Side-chain edits in an antibody Fv modelled against a Bacillaceae acylphosphatase

The starting design, an antibody Fv, sat on a largely helical face of its target, an acylphosphatase from Bacillaceae. All structures and binding effects described here were computed, and none was measured.

Target sequence: METKRLLVFGNTQGVGFRKYTRKVAYLYNIAGWVQNKPDGSVEIVAQGSSEMMELFIEKVKKGPKKAIVSKVNVLSVNCNKNYKAFKILRK

Starting design: VH: EVQLQQSGPELVKPGASVKVSCKASGYNFTDSMIYWVKQNHGESLEWIAYIMVRLDTPFYNQKFQGKATVTLDKSSSTAFMHLNSLTSEDSAVYYCARLIAYFDFWGQGTLVTVSA VL: QAVVTQESALTTSPGETVTLTCRSSTGAITSATDVNWVQEKPDHLFSGLIGVTNRRVPGVPARFSGSLTGDKAVLTITGAQTEDEAIYFCALRDGTNAVFGGGTKLTVL

The two are predicted to dock like this:
């Protein structure tokens, strides 16, 4: 069980990215959240097994059809919280 | 060593309920989803529901909303599917299947027969 | 309500390459779709072949491969063998939904 923080850059807001991320999270048993950032990037916190996390990140790097993903920064996070769902956050 | 062992066949009357069990062994149960699948007349497969074990969260095929309820007992590594208000159309073989990245292990099937 | 369509039956010979297809009635298979291929042998013996569209289940022979071509998912058996005679189901997973195809009966003569 690991937790990662992803910062997704490119043309990623207003293109269905947050809904896409939640769909993919449910495919791979990932909990956490996704939100749009004021700087135009998308921030994701994802929690799941190592194998499923790799699959999830691969899909995030691809993105939905309308998105252009130019860069994904991946950080390991020391997290005591156990997420119970994958949510889209406002703000 | 991975095994999904299902409960035995059920013969029941119309209007009754049945609860099918699927006991998992040989792996970390919380890593998986457990899918429930109906095989009609020995041929077609129809997804009923699945449950994300770690999150204790079920998802249902809309066709089976109100018909099926899926639950877990994590302490015994067992998934359950409850079928209510049975009719002859519910007579089928029901399978549980493990999904982590793929459907890799299947239970042996549980025959449910609804007979007047 | 989505319908997943597969060829009902195909016949091949040992050593030949055969392709099985899988299509959804409700739209193209997208990057958010996860394709699985499952084999059923006699007496309801189910085993997984492919998941994540193109990843072989450990222990599945390399002659089995999965891909997307146009708007459909494809299972390719390169150099079919007599033990490959079976029924092959595709399953499409998208978000929280799943749909099985009707299955393709493959005969190897």
């Amino acid at each position: 069980m690991e937790t990662k923080r992803l910062l997704v850059f490119g043309n990623t807001q207003g293109v269905g990215f947050r809904k896409y991320t939640r769909k993919v999270a449910y495919l791979y048993n990932i909990a956490g959240w996704v939100q749009n950032k004021p700087d135009g990037s998308v921030e994701i916190v994802a929690q799941g097994s190592s194998e499923m996390m790799e699959l999830f990140i691969e899909k995030v790097k691809k993105g939905p059809k309308k998105a252009i993903v130019s860069k994904v920064n991946v950080l390991s996070v020391n997290c005591n919280k156990n997420y119970k769902a994958f949510k889209i956050l406002r703000k | 060593e991975v095994q999904l062992q299902q409960s035995g066949p059920e013969l029941v009357k119309p209007g009754a309920s049945v609860k099918v069990s699927c006991k998992a062994s040989g792996y970390n149960f919380t890593d998986s989803m457990i899918y429930w699948v109906k095989q009609n007349h020995g041929e077609s497969l129809e997804w009923i529901a699945y449950i994300m074990v770690r999150l204790d969260t079920p998802f249902y095929n809309q066709k089976f909303q109100g018909k099926a309820t899926v639950t877990l007992d994590k302490s015994s590594s067992t998934a359950f599917m409850h079928l209510n208000s049975l009719t002859s159309e519910d007579s089928a073989v029901y399978y549980c299947a493990r999904l982590i990245a793929y459907f890799d292990f299947w239970g042996q099937g549980t025959l449910v027969t609804v007979s007047a | 309500q989505a319908v997943v369509t597969q060829e009902s039956a195909l016949t091949t010979s040992p050593g030949e390459t055969v392709t099985l297809t899988c299509r959804s009635s409700t739209g193209a298979i997208t990057s958010a779709t996860d394709v699985n291929w499952v084999q059923e042998k006699p007496d309801h013996l189910f085993s997984g072949l492919i998941g994540v569209t193109n990843r072989r289940v450990p222990g599945v022979p390399a002659r089995f491969s999965g891909s997307l071509t146009g708007d459909k998912a494809v299972l390719t058996i390169t150099g079919a063998q007599t033990e490959d005679e079976a029924i092959y189901f595709c399953a499409l997973r998208d978000g929280t939904n799943a749909v099985f195809g009707g299955g393709t009966k493959l005969t190897v003569l």

Residues were numbered sequentially along each chain, without an antibody numbering scheme. The heavy chain gathered around target Tyr26 and Asn29 and reached Met1, Met52 and Lys84. The light chain lay along the target helices bearing Tyr20, Lys23 and Leu27 and Leu55, Glu58, Lys59 and Lys62. Each candidate was made from, and compared with, the baseline, meaning the best design up to that point.

Candidate 1. Light-chain Ser31His changed a CDR-L1 residue that rested against target Lys62 and hydrogen-bonded to Lys59 and the Gly63 backbone. The edit was predicted to be advantageous and entered the baseline. Histidine kept those contacts and also packed against target Tyr20, suggesting that its ring reached an aromatic surface that serine was too short to cover.

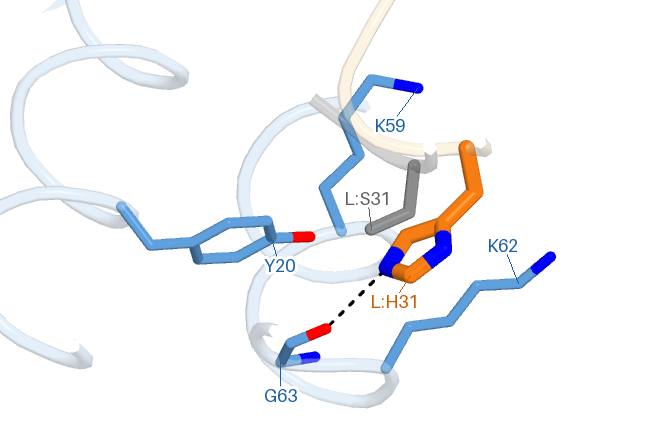
Light-chain Ser31His beside target Tyr20, Lys59, Lys62 and Gly63, with the old side chain gray, the new one orange and target residues blue. Only one of the repeated predictions is pictured each time, with dashes for its possible hydrogen bonds; the description keeps to bonds found in a majority of the models.

Candidate 2. Heavy-chain Ile100Asp + light-chain His31Gln altered a CDR-H3 residue touching target Met52 and the histidine lying against target Tyr20 and Lys62. Predicted affinity fell steeply. Asp100 put a negative charge near target Glu51, while Gln31 retained only its backbone bond to target Lys59. Charge repulsion and lost packing could each have contributed.

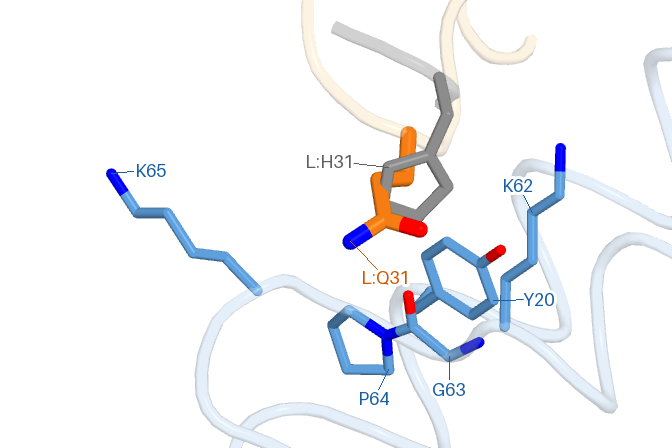
Light-chain His31Gln with target Tyr20, Lys62, Gly63, Pro64 and Lys65.

Candidate 3. Light-chain Arg93Tyr replaced a CDR-L3 arginine that lay against target Leu27 and hydrogen-bonded to its backbone. This was predicted to be severely damaging. No reliable binding arrangement emerged, so new contacts could not be assigned. A rigid ring probably could not reproduce the reach and hydrogen bonding of arginine.

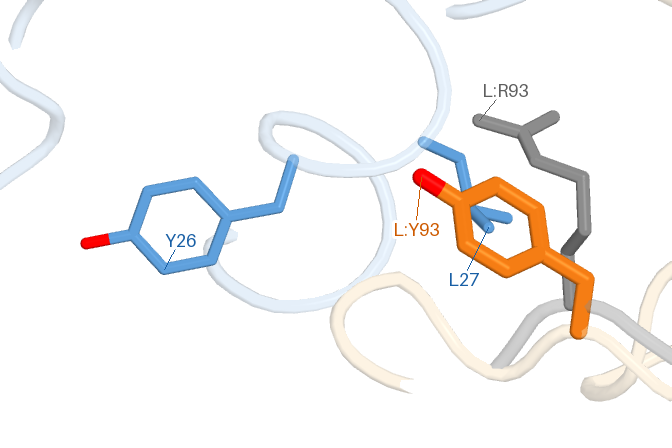
Light-chain Arg93Tyr overlaid on the baseline pose, with target Tyr26 and Leu27.

Candidate 4. Light-chain Val52Tyr enlarged a CDR-L2 side chain in contact with target Leu55. The modelled interaction became much weaker. Tyrosine packed against target Tyr28, Leu55 and Lys59 and hydrogen-bonded to Glu58 and the Leu55 backbone. However, light-chain Asp34 lost its hydrogen bond to target Tyr28 and its salt bridge to Lys59, so the ring apparently displaced interactions worth more than its own.

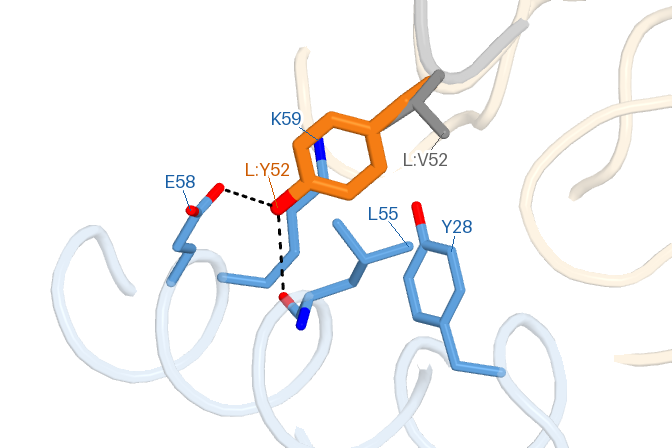
Light-chain Val52Tyr with target Tyr28, Leu55, Glu58 and Lys59.

Candidate 5. Heavy-chain Met33Leu + Leu55Glu changed residues that touched target Asn29 and target Ala31 and Lys84, respectively. The pair was predicted to diminish binding greatly. Leu33 still met target Asn29, but Glu55 only grazed the surface and formed no salt bridge with Lys84. Light-chain His31 also lost target Tyr20 and Gly63. Trading nonpolar packing for an unpaired charge was a plausible cost, although neither edit was tested alone.

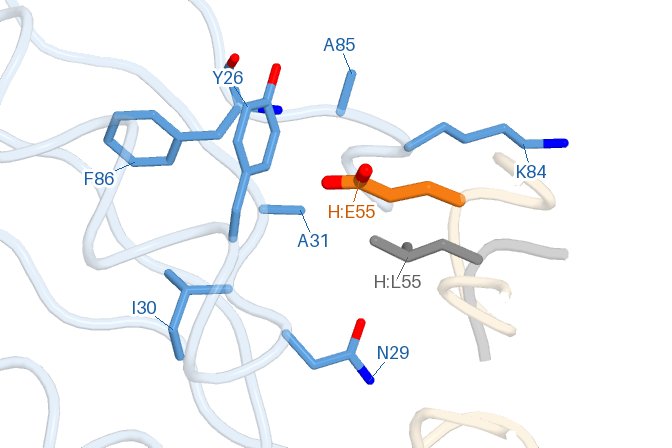
Heavy-chain Leu55Glu with target Tyr26, Ile30, Ala31, Lys84 and Ala85.

Candidate 6. Light-chain Ala32Tyr put a ring in place of the methyl group facing target Tyr20. It was expected to reduce affinity sharply. Tyr32 contacted target Tyr20, Pro64 and Lys65 and bonded to the Gly63 backbone, and heavy-chain Tyr102 gained a hydrogen bond to target Glu51. Yet light-chain His31 lost target Tyr20 and Gly63, and heavy-chain Leu55 left target Ala31. The tyrosine seemed to crowd out its histidine neighbour.

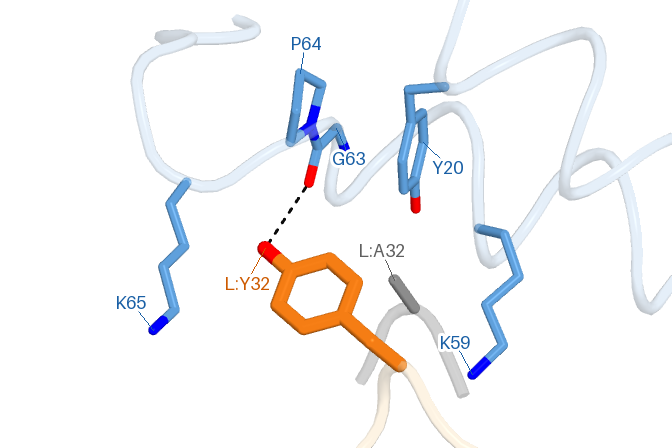
Light-chain Ala32Tyr with target Tyr20, Gly63, Pro64 and Lys65.

Candidate 7. Heavy-chain Ile100Leu + light-chain Asp94Pro reshaped the side chain touching target Met52 and removed the acid paired with target Lys23. Predicted affinity dropped markedly, and the complex could not be modelled with confidence. Proline cannot form the salt bridge and may have distorted CDR-L3, but an effect of the leucine could not be excluded.

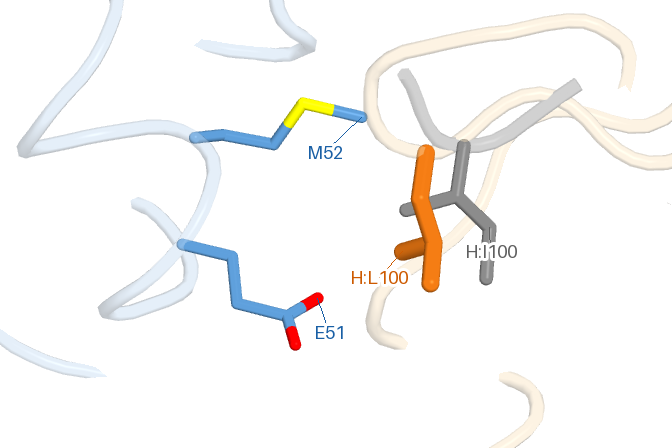
Heavy-chain Ile100Leu with target Glu51 and Met52.

Candidate 8. Light-chain Gly95Ser added a side chain where CDR-L3 only brushed target Lys23, Tyr26 and Leu27. Even this small addition was predicted to be highly damaging. Serine packed against target Lys23, and CDR-H1 gained contacts with target Tyr28, Asn29 and Ser49. Meanwhile, heavy-chain Arg54 lost its bond to the target Asn29 backbone, and light-chain His31 lost target Tyr20 and Gly63. Such distant changes suggested that the Fv had been nudged out of its fit.

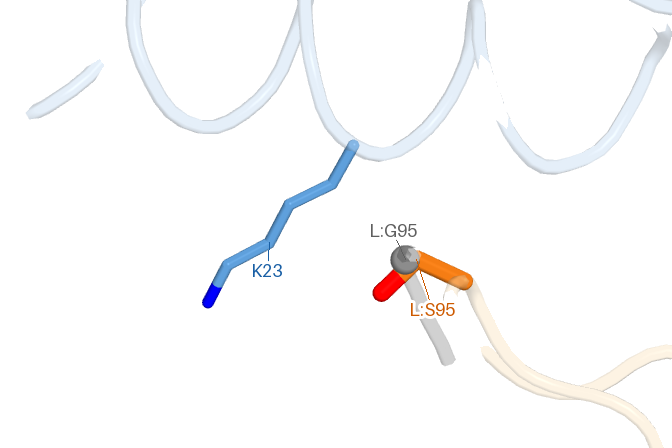
Light-chain Gly95Ser with target Lys23.

Candidate 9. Light-chain Asp34Glu + Arg93Ala lengthened the acid engaging target Tyr28 and Lys59 and truncated the arginine bonded to target Leu27. The combination was expected to reduce affinity severely, and it gave no dependable pose. Alanine could not supply the arginine's hydrogen bond, and glutamate may have overshot its partners; their effects were not separable.

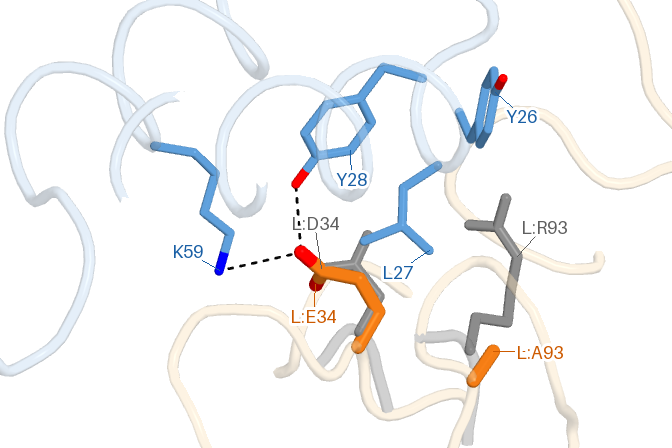
Light-chain Asp34Glu + Arg93Ala with target Tyr26, Leu27, Tyr28 and Lys59.

Candidate 10. Light-chain Arg93Met substituted a long, uncharged side chain for the arginine that packed against and hydrogen-bonded to target Leu27. The modelled interaction weakened greatly. Methionine preserved the packing without the bond, while light-chain His31 and Ala32 lost target Tyr20 and His31 also lost Gly63. Nonpolar length alone appeared insufficient to hold the light chain in place.

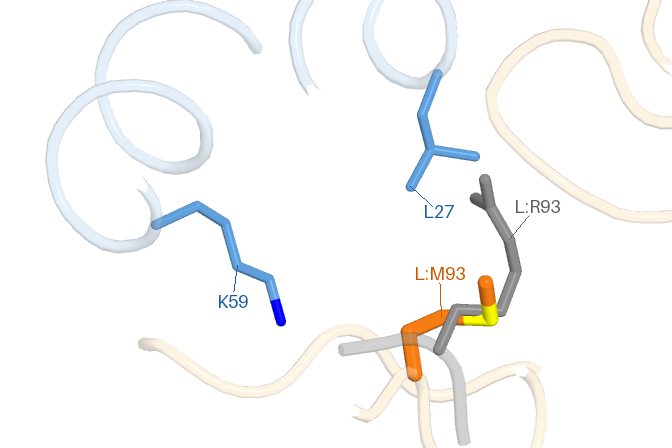
Light-chain Arg93Met with target Leu27 and Lys59, the baseline binder overlaid on the new pose.

Candidate 11. Heavy-chain Ser32Ala + light-chain His31Ile changed a serine at the fringe of target Asn29 and the histidine contacting target Tyr20, Lys59, Lys62 and Gly63. Predicted affinity declined steeply. Ala32 remained peripheral, and heavy-chain Ile100 gained contact with target Glu51. Ile31 kept target Lys59 and Lys62 but lost Tyr20 and Gly63. Removal of the polar ring was the likelier cause, though it was not isolated.

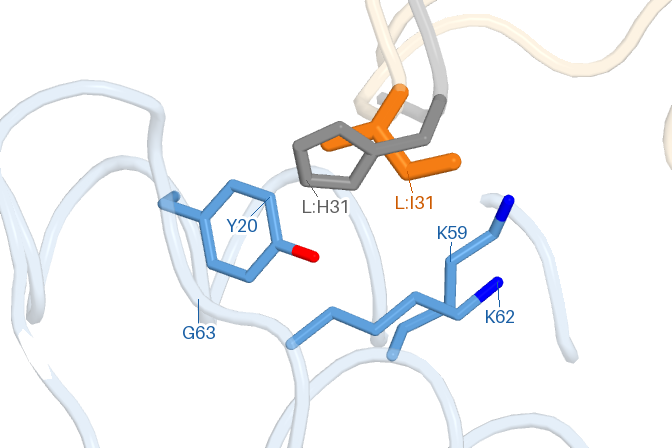
Light-chain His31Ile with target Tyr20, Lys59, Lys62 and Gly63.

Candidate 12. Heavy-chain Met52Asn + light-chain Arg55Thr replaced a CDR-H2 methionine resting on target Tyr26 and Asn29 and a CDR-L2 arginine salt-bridged to target Glu58. Together they were predicted to boost binding, and both joined the baseline. Heavy-chain Asn52 and Arg54 formed new hydrogen bonds to target Asn29, and heavy-chain Ala101 met target Met52. Thr55 made no lasting contact, and heavy-chain Leu55 left target Ala31. Better polar pairing around Asn29 may have outweighed the losses, but neither edit could be credited alone.

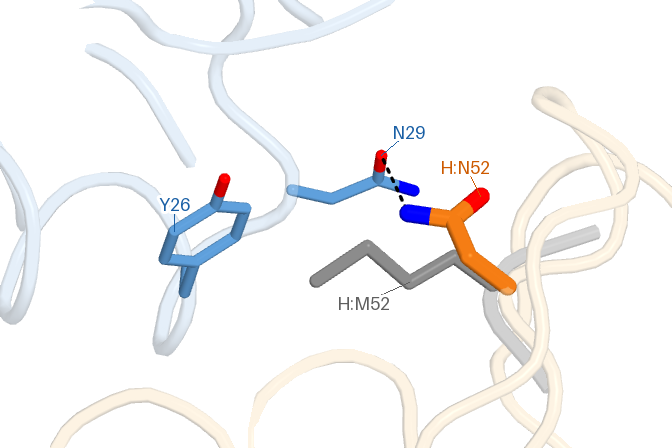
Heavy-chain Met52Asn with target Tyr26 and Asn29.

Candidate 13. Light-chain Arg93Ser placed a short polar residue at the position that packed against target Leu27 and bonded to its backbone. The edit was predicted to diminish binding drastically, leaving no credible pose. Serine can donate a hydrogen bond but presumably could not span the distance.

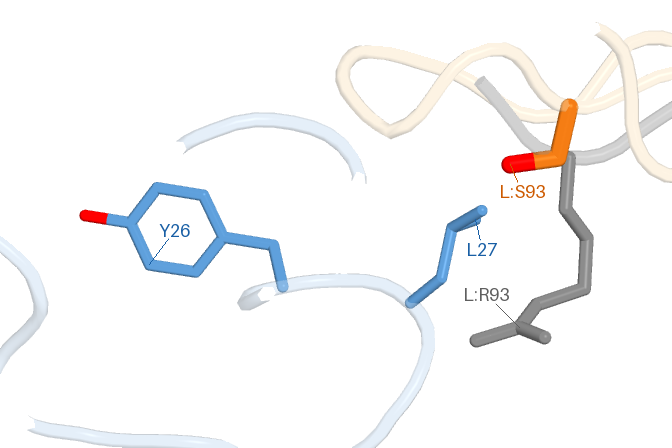
Light-chain Arg93Ser overlaid on the baseline pose, with target Tyr26 and Leu27.

Candidate 14. Light-chain Asp34Ser + Gly95Pro changed the aspartate engaging target Leu27, Tyr28 and Lys59 and the glycine skimming target Lys23, Tyr26 and Leu27. This pair was predicted to be very damaging, and the placement of the Fv became uncertain. Either removing the charge that paired with Lys59 or stiffening CDR-L3 could have been responsible.

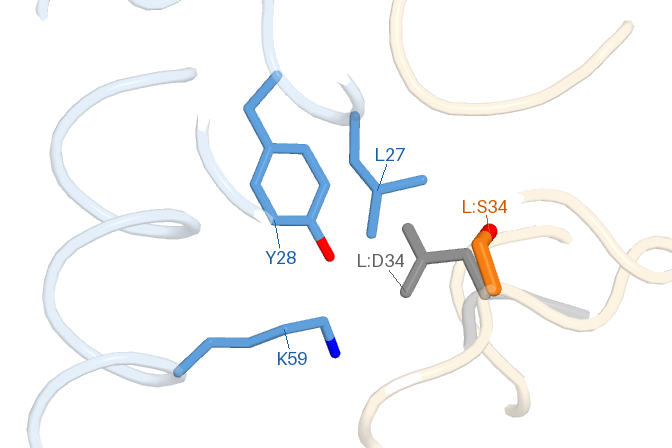
Light-chain Asp34Ser overlaid on the baseline pose, with target Leu27, Tyr28 and Lys59.

Candidate 15. Light-chain Gly95Tyr introduced a large ring at the glycine lying close to target Lys23, Tyr26 and Leu27. The modelled interaction became far weaker. Tyrosine packed against target Lys23 and Leu27, and the Fv shifted. CDR-H1 gained contacts with target Leu27, Tyr28 and Asn29, but heavy-chain Asn52 and Arg54 lost hydrogen bonds to Asn29, and heavy-chain Leu55 left target Lys84. As with serine, a side chain here seemed incompatible with the baseline fit.

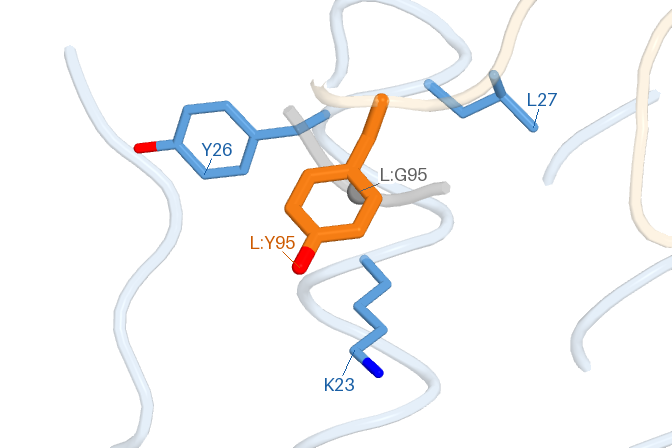
Light-chain Gly95Tyr with target Lys23, Tyr26 and Leu27.

The best design was candidate 12, carrying heavy-chain Met52Asn + light-chain Ser31His + light-chain Arg55Thr. Its interface was modelled with confidence, and its predicted affinity was far above that of the starting design.

Final design: VH: EVQLQQSGPELVKPGASVKVSCKASGYNFTDSMIYWVKQNHGESLEWIAYINVRLDTPFYNQKFQGKATVTLDKSSSTAFMHLNSLTSEDSAVYYCARLIAYFDFWGQGTLVTVSA VL: QAVVTQESALTTSPGETVTLTCRSSTGAITHATDVNWVQEKPDHLFSGLIGVTNTRVPGVPARFSGSLTGDKAVLTITGAQTEDEAIYFCALRDGTNAVFGGGTKLTVL

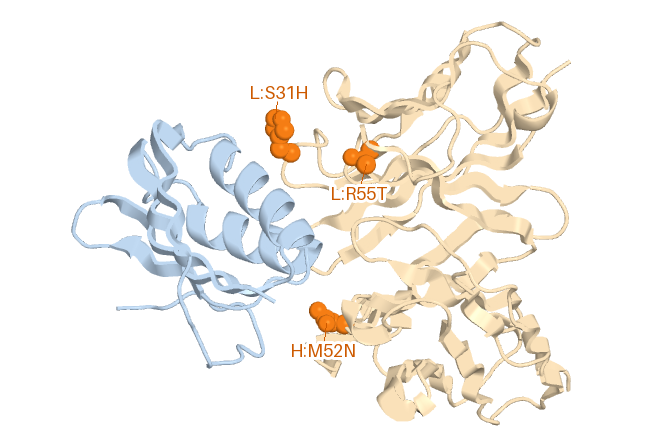
The final complex, with the target pale blue, the binder pale orange and side chains differing from the start as orange spheres.

On the light chain, the predictions favored a long hydrogen-bond donor, Arg93, at target Leu27, and short acids, Asp34 and Asp94, facing target Tyr28 and Lys59 and target Lys23, respectively, although those acids were changed only in paired edits. They also favored histidine at light-chain 31 beside target Lys59 and Lys62, even though its Tyr20 and Gly63 contacts were not evident in the final model.

On the heavy chain, the preferred model used polar Asn52 and Arg54 around target Asn29. Nonpolar side chains flanked them: Phe59 on target Tyr26, Leu55 on target Lys84, and Ile100 and Ala101 on target Met52.

The predictions argued against enlarging light-chain Ala32, Val52 or Gly95 and, less certainly, against acids at heavy-chain 55 and 100 or proline in CDR-L3. The salt bridge to target Glu58 appeared dispensable, and added contacts did not pay when they displaced the existing polar anchors.